Scientist: How does a small helical protein grip a surface where oily side chains lie among lysines, arginines and acids? That is the problem posed by this site on translation initiation factor IF-3 from Candidatus Kerfeldbacteria.

The target sequence is: MRTHRHRRFKKIKPDKIFPRNEAIQATEVLVFSETGDRLGVIATSTAIFEARKLGLDLVAVSPKATPPVCKMMDFGKFIYQQEKNERKSKARSKKVETKGVRLSLTMGPHDEEIRRKQAQKFLDNGDRVQIEMFLRGRQKAYIAQAREKLKQFGQSLDREIHEDGFNAQGGSLSLSISNK

The starting 75-residue minibinder is: DEEDEEFNEMIQQLFQEFNQKMSEFVKRVEERRRARGSEESIDDDEEVEEQFAERFEAFEQYLEEKIEEFLRRNQ

Colleague: The binder lays two helices across the target's strands and helices. Every structure and binding outcome here comes from computation, not measurement. Each mutant is compared with the parent sequence, meaning the best design so far.

Scientist: What does F7W+I11M do to the binder?

Colleague: It is predicted to bind far more weakly. In the parent's first helix, Phe7 rests against target Phe32 and Ile11 against target Lys71. The mutant has no reliable placement, so its contacts are unknown. Tryptophan may be too bulky, but methionine could share the blame.

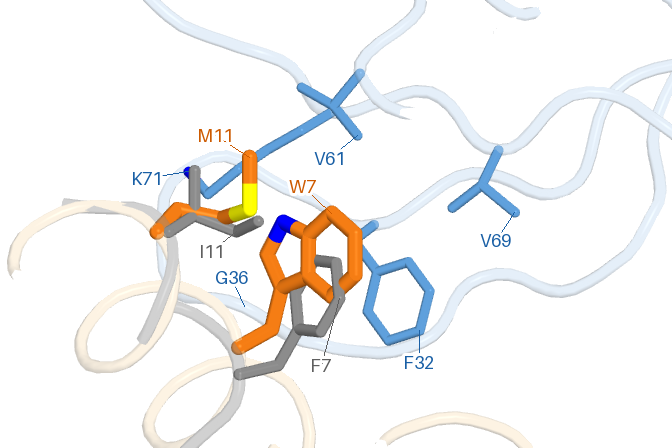
F7W+I11M overlaid on the parent's pose near target Phe32 and Lys71, with old side chains gray, new ones orange and target residues blue. These views use one predicted model apiece and draw its polar contacts as dashes; the text counts only contacts that most of the models share.

Scientist: And F7Y+E49Q?

Colleague: The predicted effect is strongly negative, again without a trustworthy pose. Tyrosine adds a hydroxyl to the ring that meets target Phe32, while glutamine removes the charge behind a salt bridge from the binder's second helix to target Lys90. Either might be costly.

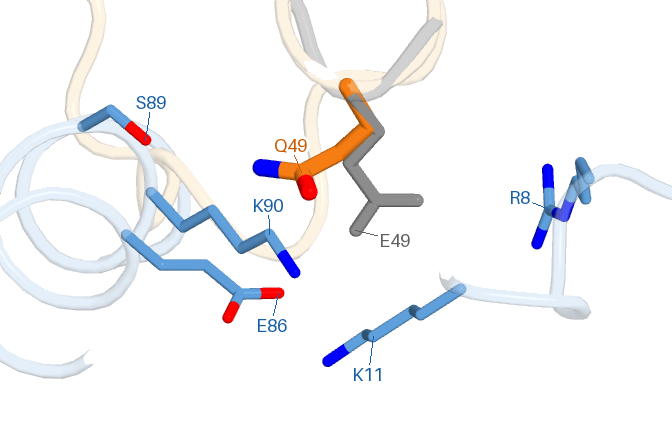
E49Q overlaid on the parent's pose, near target Glu86, Ser89 and Lys90.

Scientist: What about E49Q+E64H?

Colleague: Predicted affinity is higher, and this becomes the parent sequence. Binder Gln49 trades the Lys90 salt bridge for a hydrogen bond to target Ser89. In the same helix, Glu64 lay against target Ser62 and Lys64; His64 hydrogen-bonds to Ser62 and contacts Lys64 and Ala65. Elsewhere, binder Glu3 gains a salt bridge with target Arg38. Neither substitution can take sole credit, but E49Q is evidently tolerable, which casts suspicion on the earlier F7Y.

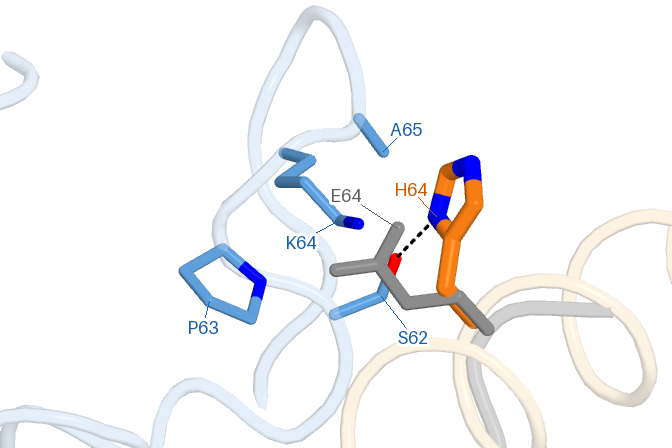
E64H beside target Ser62, Lys64 and Ala65.

Scientist: How does D4A fare?

Colleague: It is predicted to strengthen binding, so it is carried forward. Asp4, early in the binder's first helix, sat against target Gly36 and Asp37, putting negative charges close together. Alanine keeps those contacts, and relief of the repulsion probably explains the gain, which comes despite some contacts lost elsewhere.

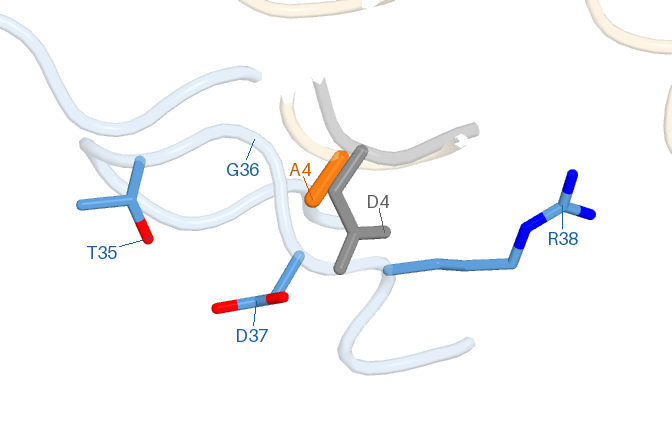
D4A beside target Gly36 and Asp37.

Scientist: And I42E+F52I?

Colleague: This mutant is predicted to bind more tightly and becomes the parent sequence. Both positions are in the binder's second helix, where 42 makes no lasting target contact either way. Phe52 lay against target Glu86 and Ser89, whereas Ile52 only grazes Ser89. Binder Met22 and Ser23 now engage target Asn85, and Gln49 regains its hydrogen bond to target Ser89. A smaller side chain may let the helices settle, though Glu42 could also contribute.

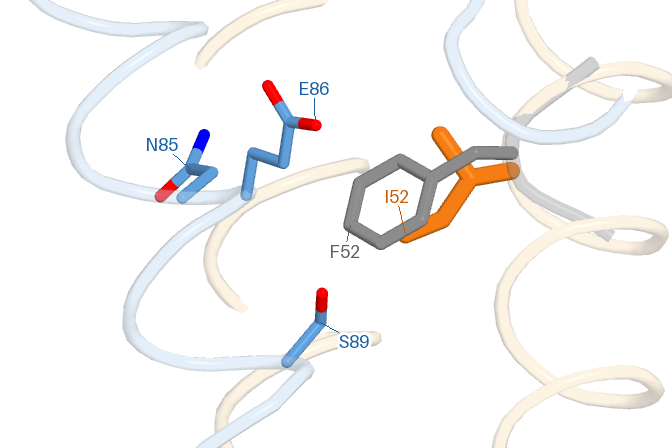
F52I near target Asn85, Glu86 and Ser89.

Scientist: What happens with V26A+E50R?

Colleague: Predicted affinity is about the same, so the parent stays. In the binder's first helix, Ala26 keeps valine's contacts with target Asn85 and Lys88 but loses Ser89, which binder Val29 now reaches. Binder position 50 stays off the interface. The hydrogen bonds from binder Ser23 and Gln49 disappear, suggesting they are dispensable.

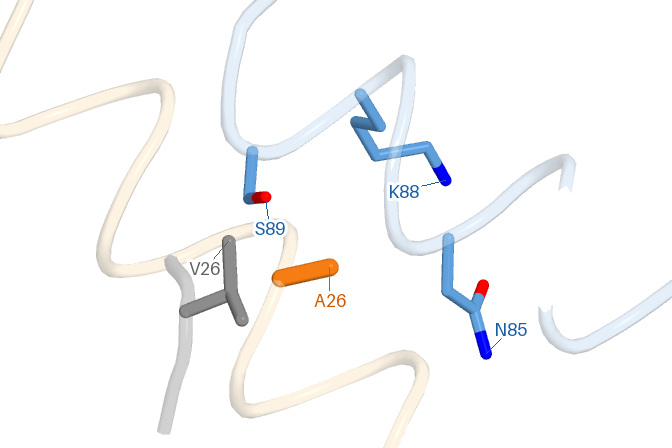
V26A near target Asn85, Lys88 and Ser89.

Scientist: And E50R+F56L?

Colleague: The predicted effect is neutral, and neither is kept. Binder Arg50 just brushes target His4 and Phe9. Phe56, in the second helix, nestles among target Ile12, Pro14, Ile17, Phe78 and Gln82, while leucine only skims the isoleucines. The contacts don't explain why losing so much costs so little.

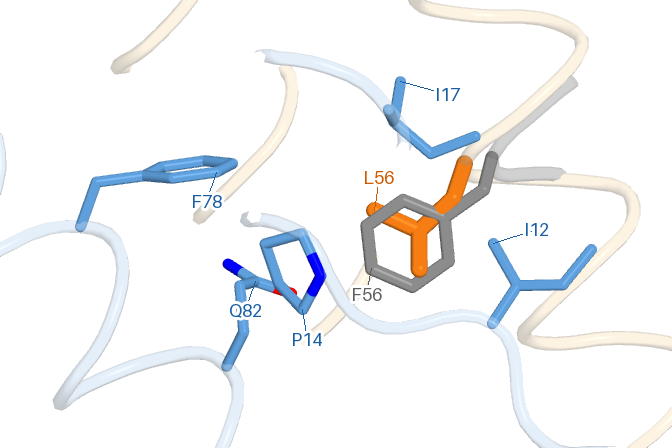
F56L among target Ile12, Pro14, Ile17, Phe78 and Gln82.

Scientist: What does A4V+L63V give?

Colleague: It is predicted to weaken binding and is dropped. Binder Val4 touches target Gly36 and Asp37, as alanine did. In the second helix, Leu63 sat against target Phe18 and Val61, which the shorter valine scarcely reaches. Binder Arg33 also comes near the like charge of target Arg92. Lost hydrophobic contact is a plausible cause, but valine also favors helices less than either residue it replaces.

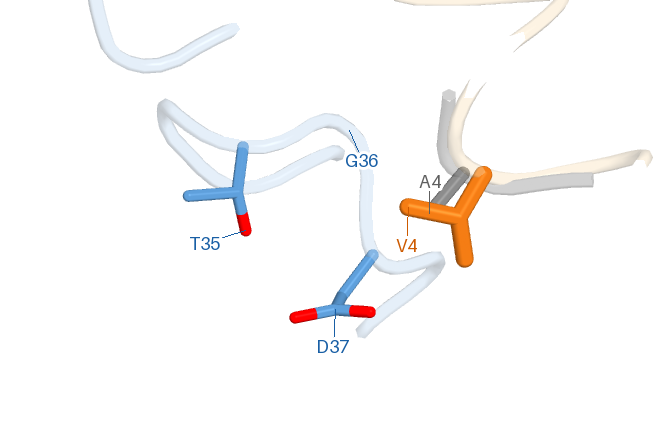
A4V beside target Thr35, Gly36 and Asp37.

Scientist: How about E39H+A53N?

Colleague: Predicted affinity hardly moves, so the parent stands. Position 39, in the binder's connecting loop, has no persistent contact with either side chain. In the second helix, Asn53 keeps alanine's contact with target Ile12 and adds hydrogen bonds to the backbone of target Lys10 and Ile12. Binder Ser23 and Gln49 lose theirs.

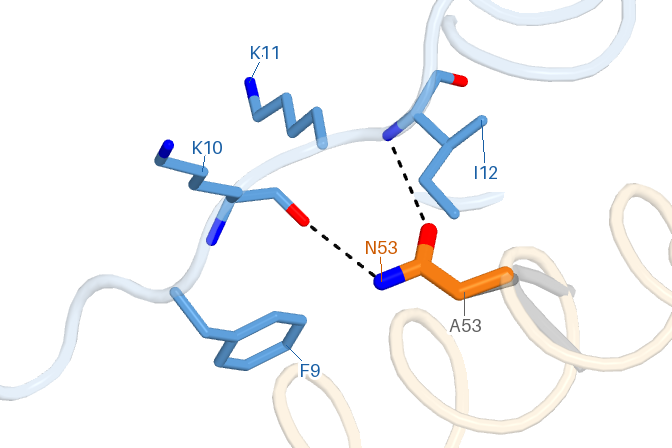
A53N beside target Lys10, Lys11 and Ile12.

Scientist: And A53N alone?

Colleague: It too leaves predicted affinity level and is not adopted. The same backbone hydrogen bonds form, while binder Gln49 leaves target Ser89 for target Lys11. That trade may cancel any gain, and exposed hydrogen bonds often add little because they replace bonds to water.

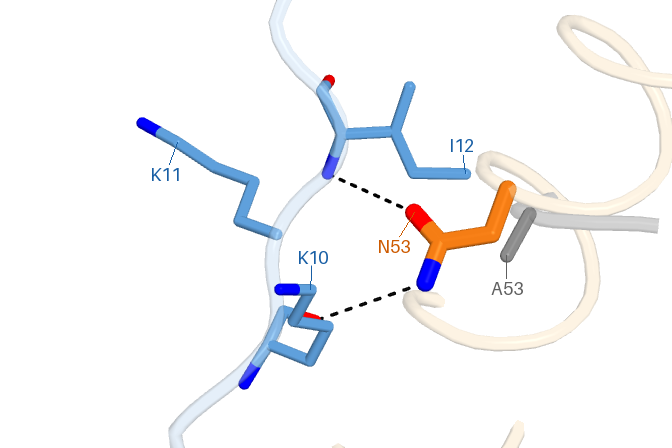
A53N on its own, near target Lys10, Lys11 and Ile12.

Scientist: What about F7V+F18L?

Colleague: Predicted affinity is much lower, and the parent stays. Binder Phe7 spanned target Phe32 and Lys71, but valine reaches only Phe32. Further along the first helix, Leu18 still meets target Phe78, as the binder's phenylalanine did. Binder Leu71 also loses target Phe32. Every mutant so far that replaces Phe7 is predicted to suffer badly, suggesting a close fit for that ring, although each carries another substitution.

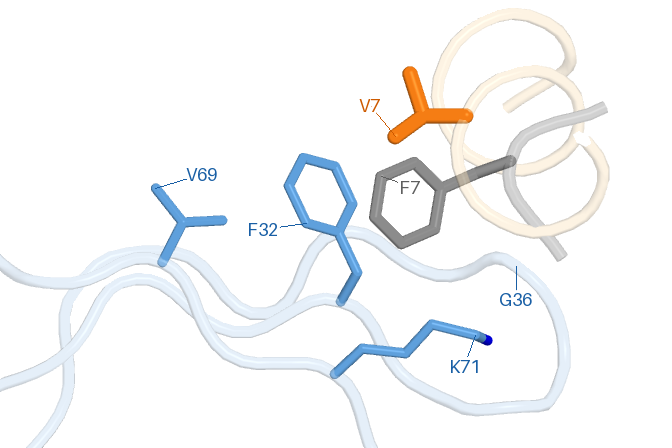
F7V near target Phe32, Val69 and Lys71.

Scientist: And I11F+S41E?

Colleague: The predicted effect is negative, so both are discarded. Binder loop position 41 stays clear of the target. Binder Phe11 keeps isoleucine's contacts with target Lys71 and Met73 and adds Val61, but binder Phe15, a helical turn away, loses target Phe18, Val61 and Phe75. The new ring seems to displace its neighbor from a hydrophobic patch, though S41E is not tested separately.

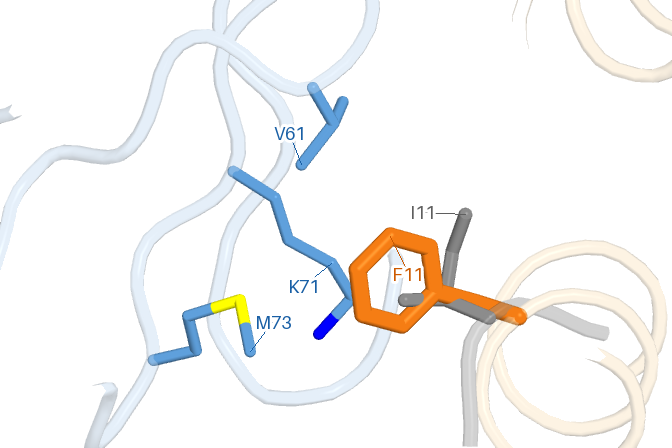
I11F among target Val61, Lys71 and Met73.

Scientist: How does S23E+F56L compare?

Colleague: It is predicted to bind about as tightly as the parent, which is retained. Glu23, in the binder's first helix, gives up serine's hydrogen bond and only grazes target Asn85. Binder Leu56 again makes faint contact, here with target Ile12, Pro14, Ile17 and Phe78. With a similar result in both pairings, the ring at 56 looks optional.

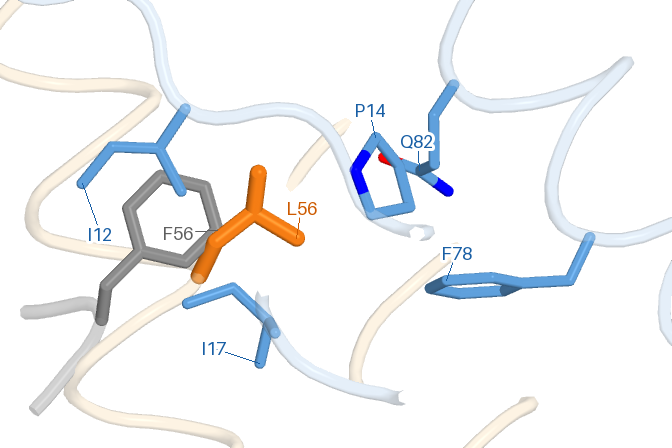
F56L near target Ile12, Pro14, Ile17 and Phe78.

Scientist: And R33K+E40Q?

Colleague: Predicted affinity is essentially unchanged, and the parent remains. Lys33, late in the binder's first helix, preserves arginine's hydrogen bond to the backbone of target Ser89, so either donor appears adequate. Binder loop residue 40 only brushes target Arg92, plus Ser93 once it is glutamine.

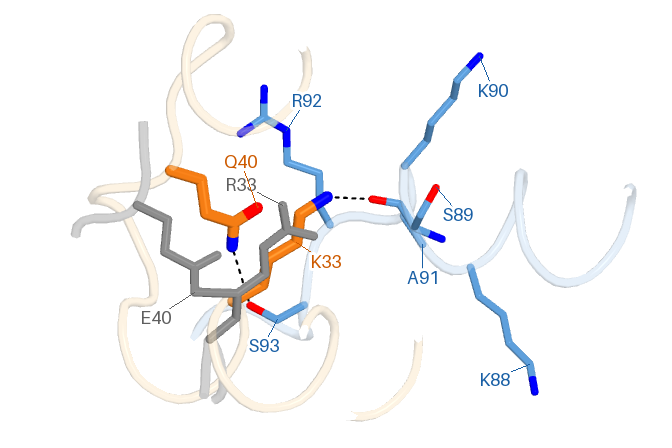
R33K+E40Q near target Ser89, Arg92 and Ser93.

Scientist: What does E30K+E46K do?

Colleague: It is predicted neither to strengthen nor to weaken binding appreciably, and is set aside. Binder residue 30, in the first helix, lies against target Lys88 with either charge, while 46, in the second, has no stable contact. Glu30 made no salt bridge, so that contact may rely mostly on the side chain's carbons.

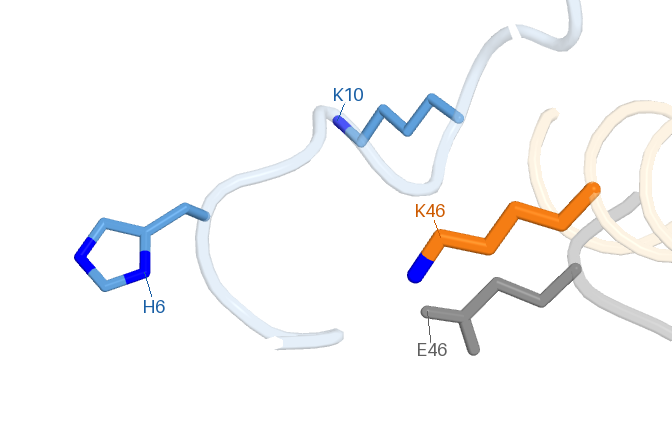
E46K with target His6 and Lys10.

Scientist: And E39Q+L63M?

Colleague: The predicted effect is negligible, so the parent is kept. Binder position 39 again stays off the target. Binder Met63 holds on to target Phe18 but loses Val61. Set beside the valine mutant, this suggests that position 63 needs enough length to reach Phe18 properly.

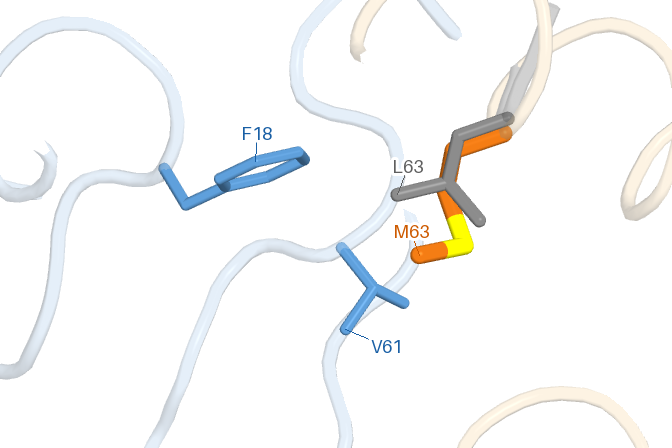
L63M beside target Phe18 and Val61.

Scientist: How about E40D+F70W?

Colleague: Predicted affinity stays about level, and neither is carried forward. Binder Asp40 loses glutamate's slight touch on target Arg92. Late in the second helix, Trp70 rests against target Phe32 as phenylalanine did, though binder Phe7 loses target Lys71. This side of Phe32 seems to have room for a larger ring.

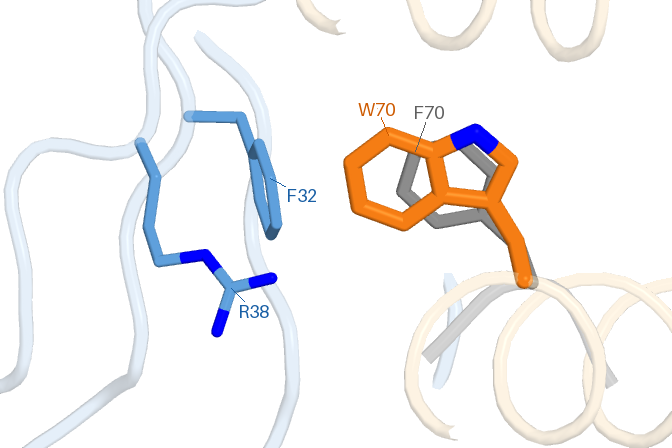
F70W near target Phe32 and Arg38.

Scientist: Which design comes out best overall?

Colleague: The one carrying D4A+I42E+E49Q+F52I+E64H. It is predicted to bind far more tightly than the starting design, with a confidently modelled interface.

Its sequence is: DEEAEEFNEMIQQLFQEFNQKMSEFVKRVEERRRARGSEESEDDDEEVQEQIAERFEAFEQYLHEKIEEFLRRNQ

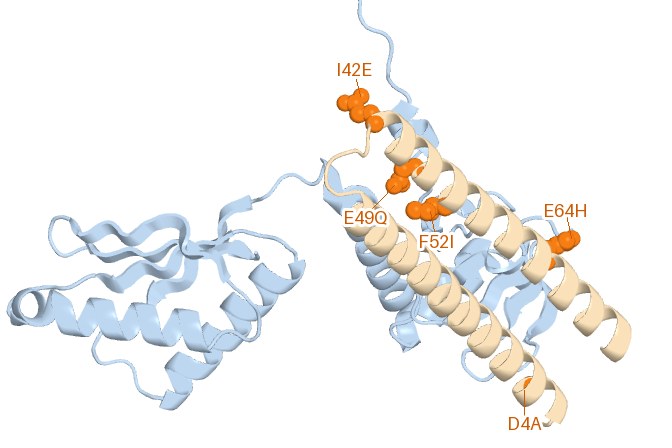
The final complex, with the target pale blue, the binder pale orange and side chains that differ from the start as orange spheres.

Scientist: So what does this target want from a binder?

Colleague: The predictions favor a hydrophobic core with carefully sized side chains. Binder Phe7, Phe70 and Leu71 cover target Phe32, while Ile11 meets target Lys71 and Met73. Binder Phe15, Phe18, Phe59, Leu63 and Ile67 cover the patch formed by target Phe18, Val61, Val69, Phe75 and Phe78, though Phe15, Phe59 and Ile67 are never varied. Paired substitutions point to keeping phenylalanine at 7 and isoleucine at 11, with leucine or methionine at 63. Leucine is tolerated at 56 and tryptophan at 70.

At the rim, the predictions favor a small, uncharged residue at binder position 4, next to target Asp37. Gln49 with His64, and Glu42 with Ile52, are favored as pairs. The loop substitutions and the extra hydrogen bonds from 53 bring no predicted gain. The things to avoid are an acid facing target Asp37 and, less certainly, replacing binder Phe7, shortening Leu63 or crowding Phe15 with a bulky neighbor.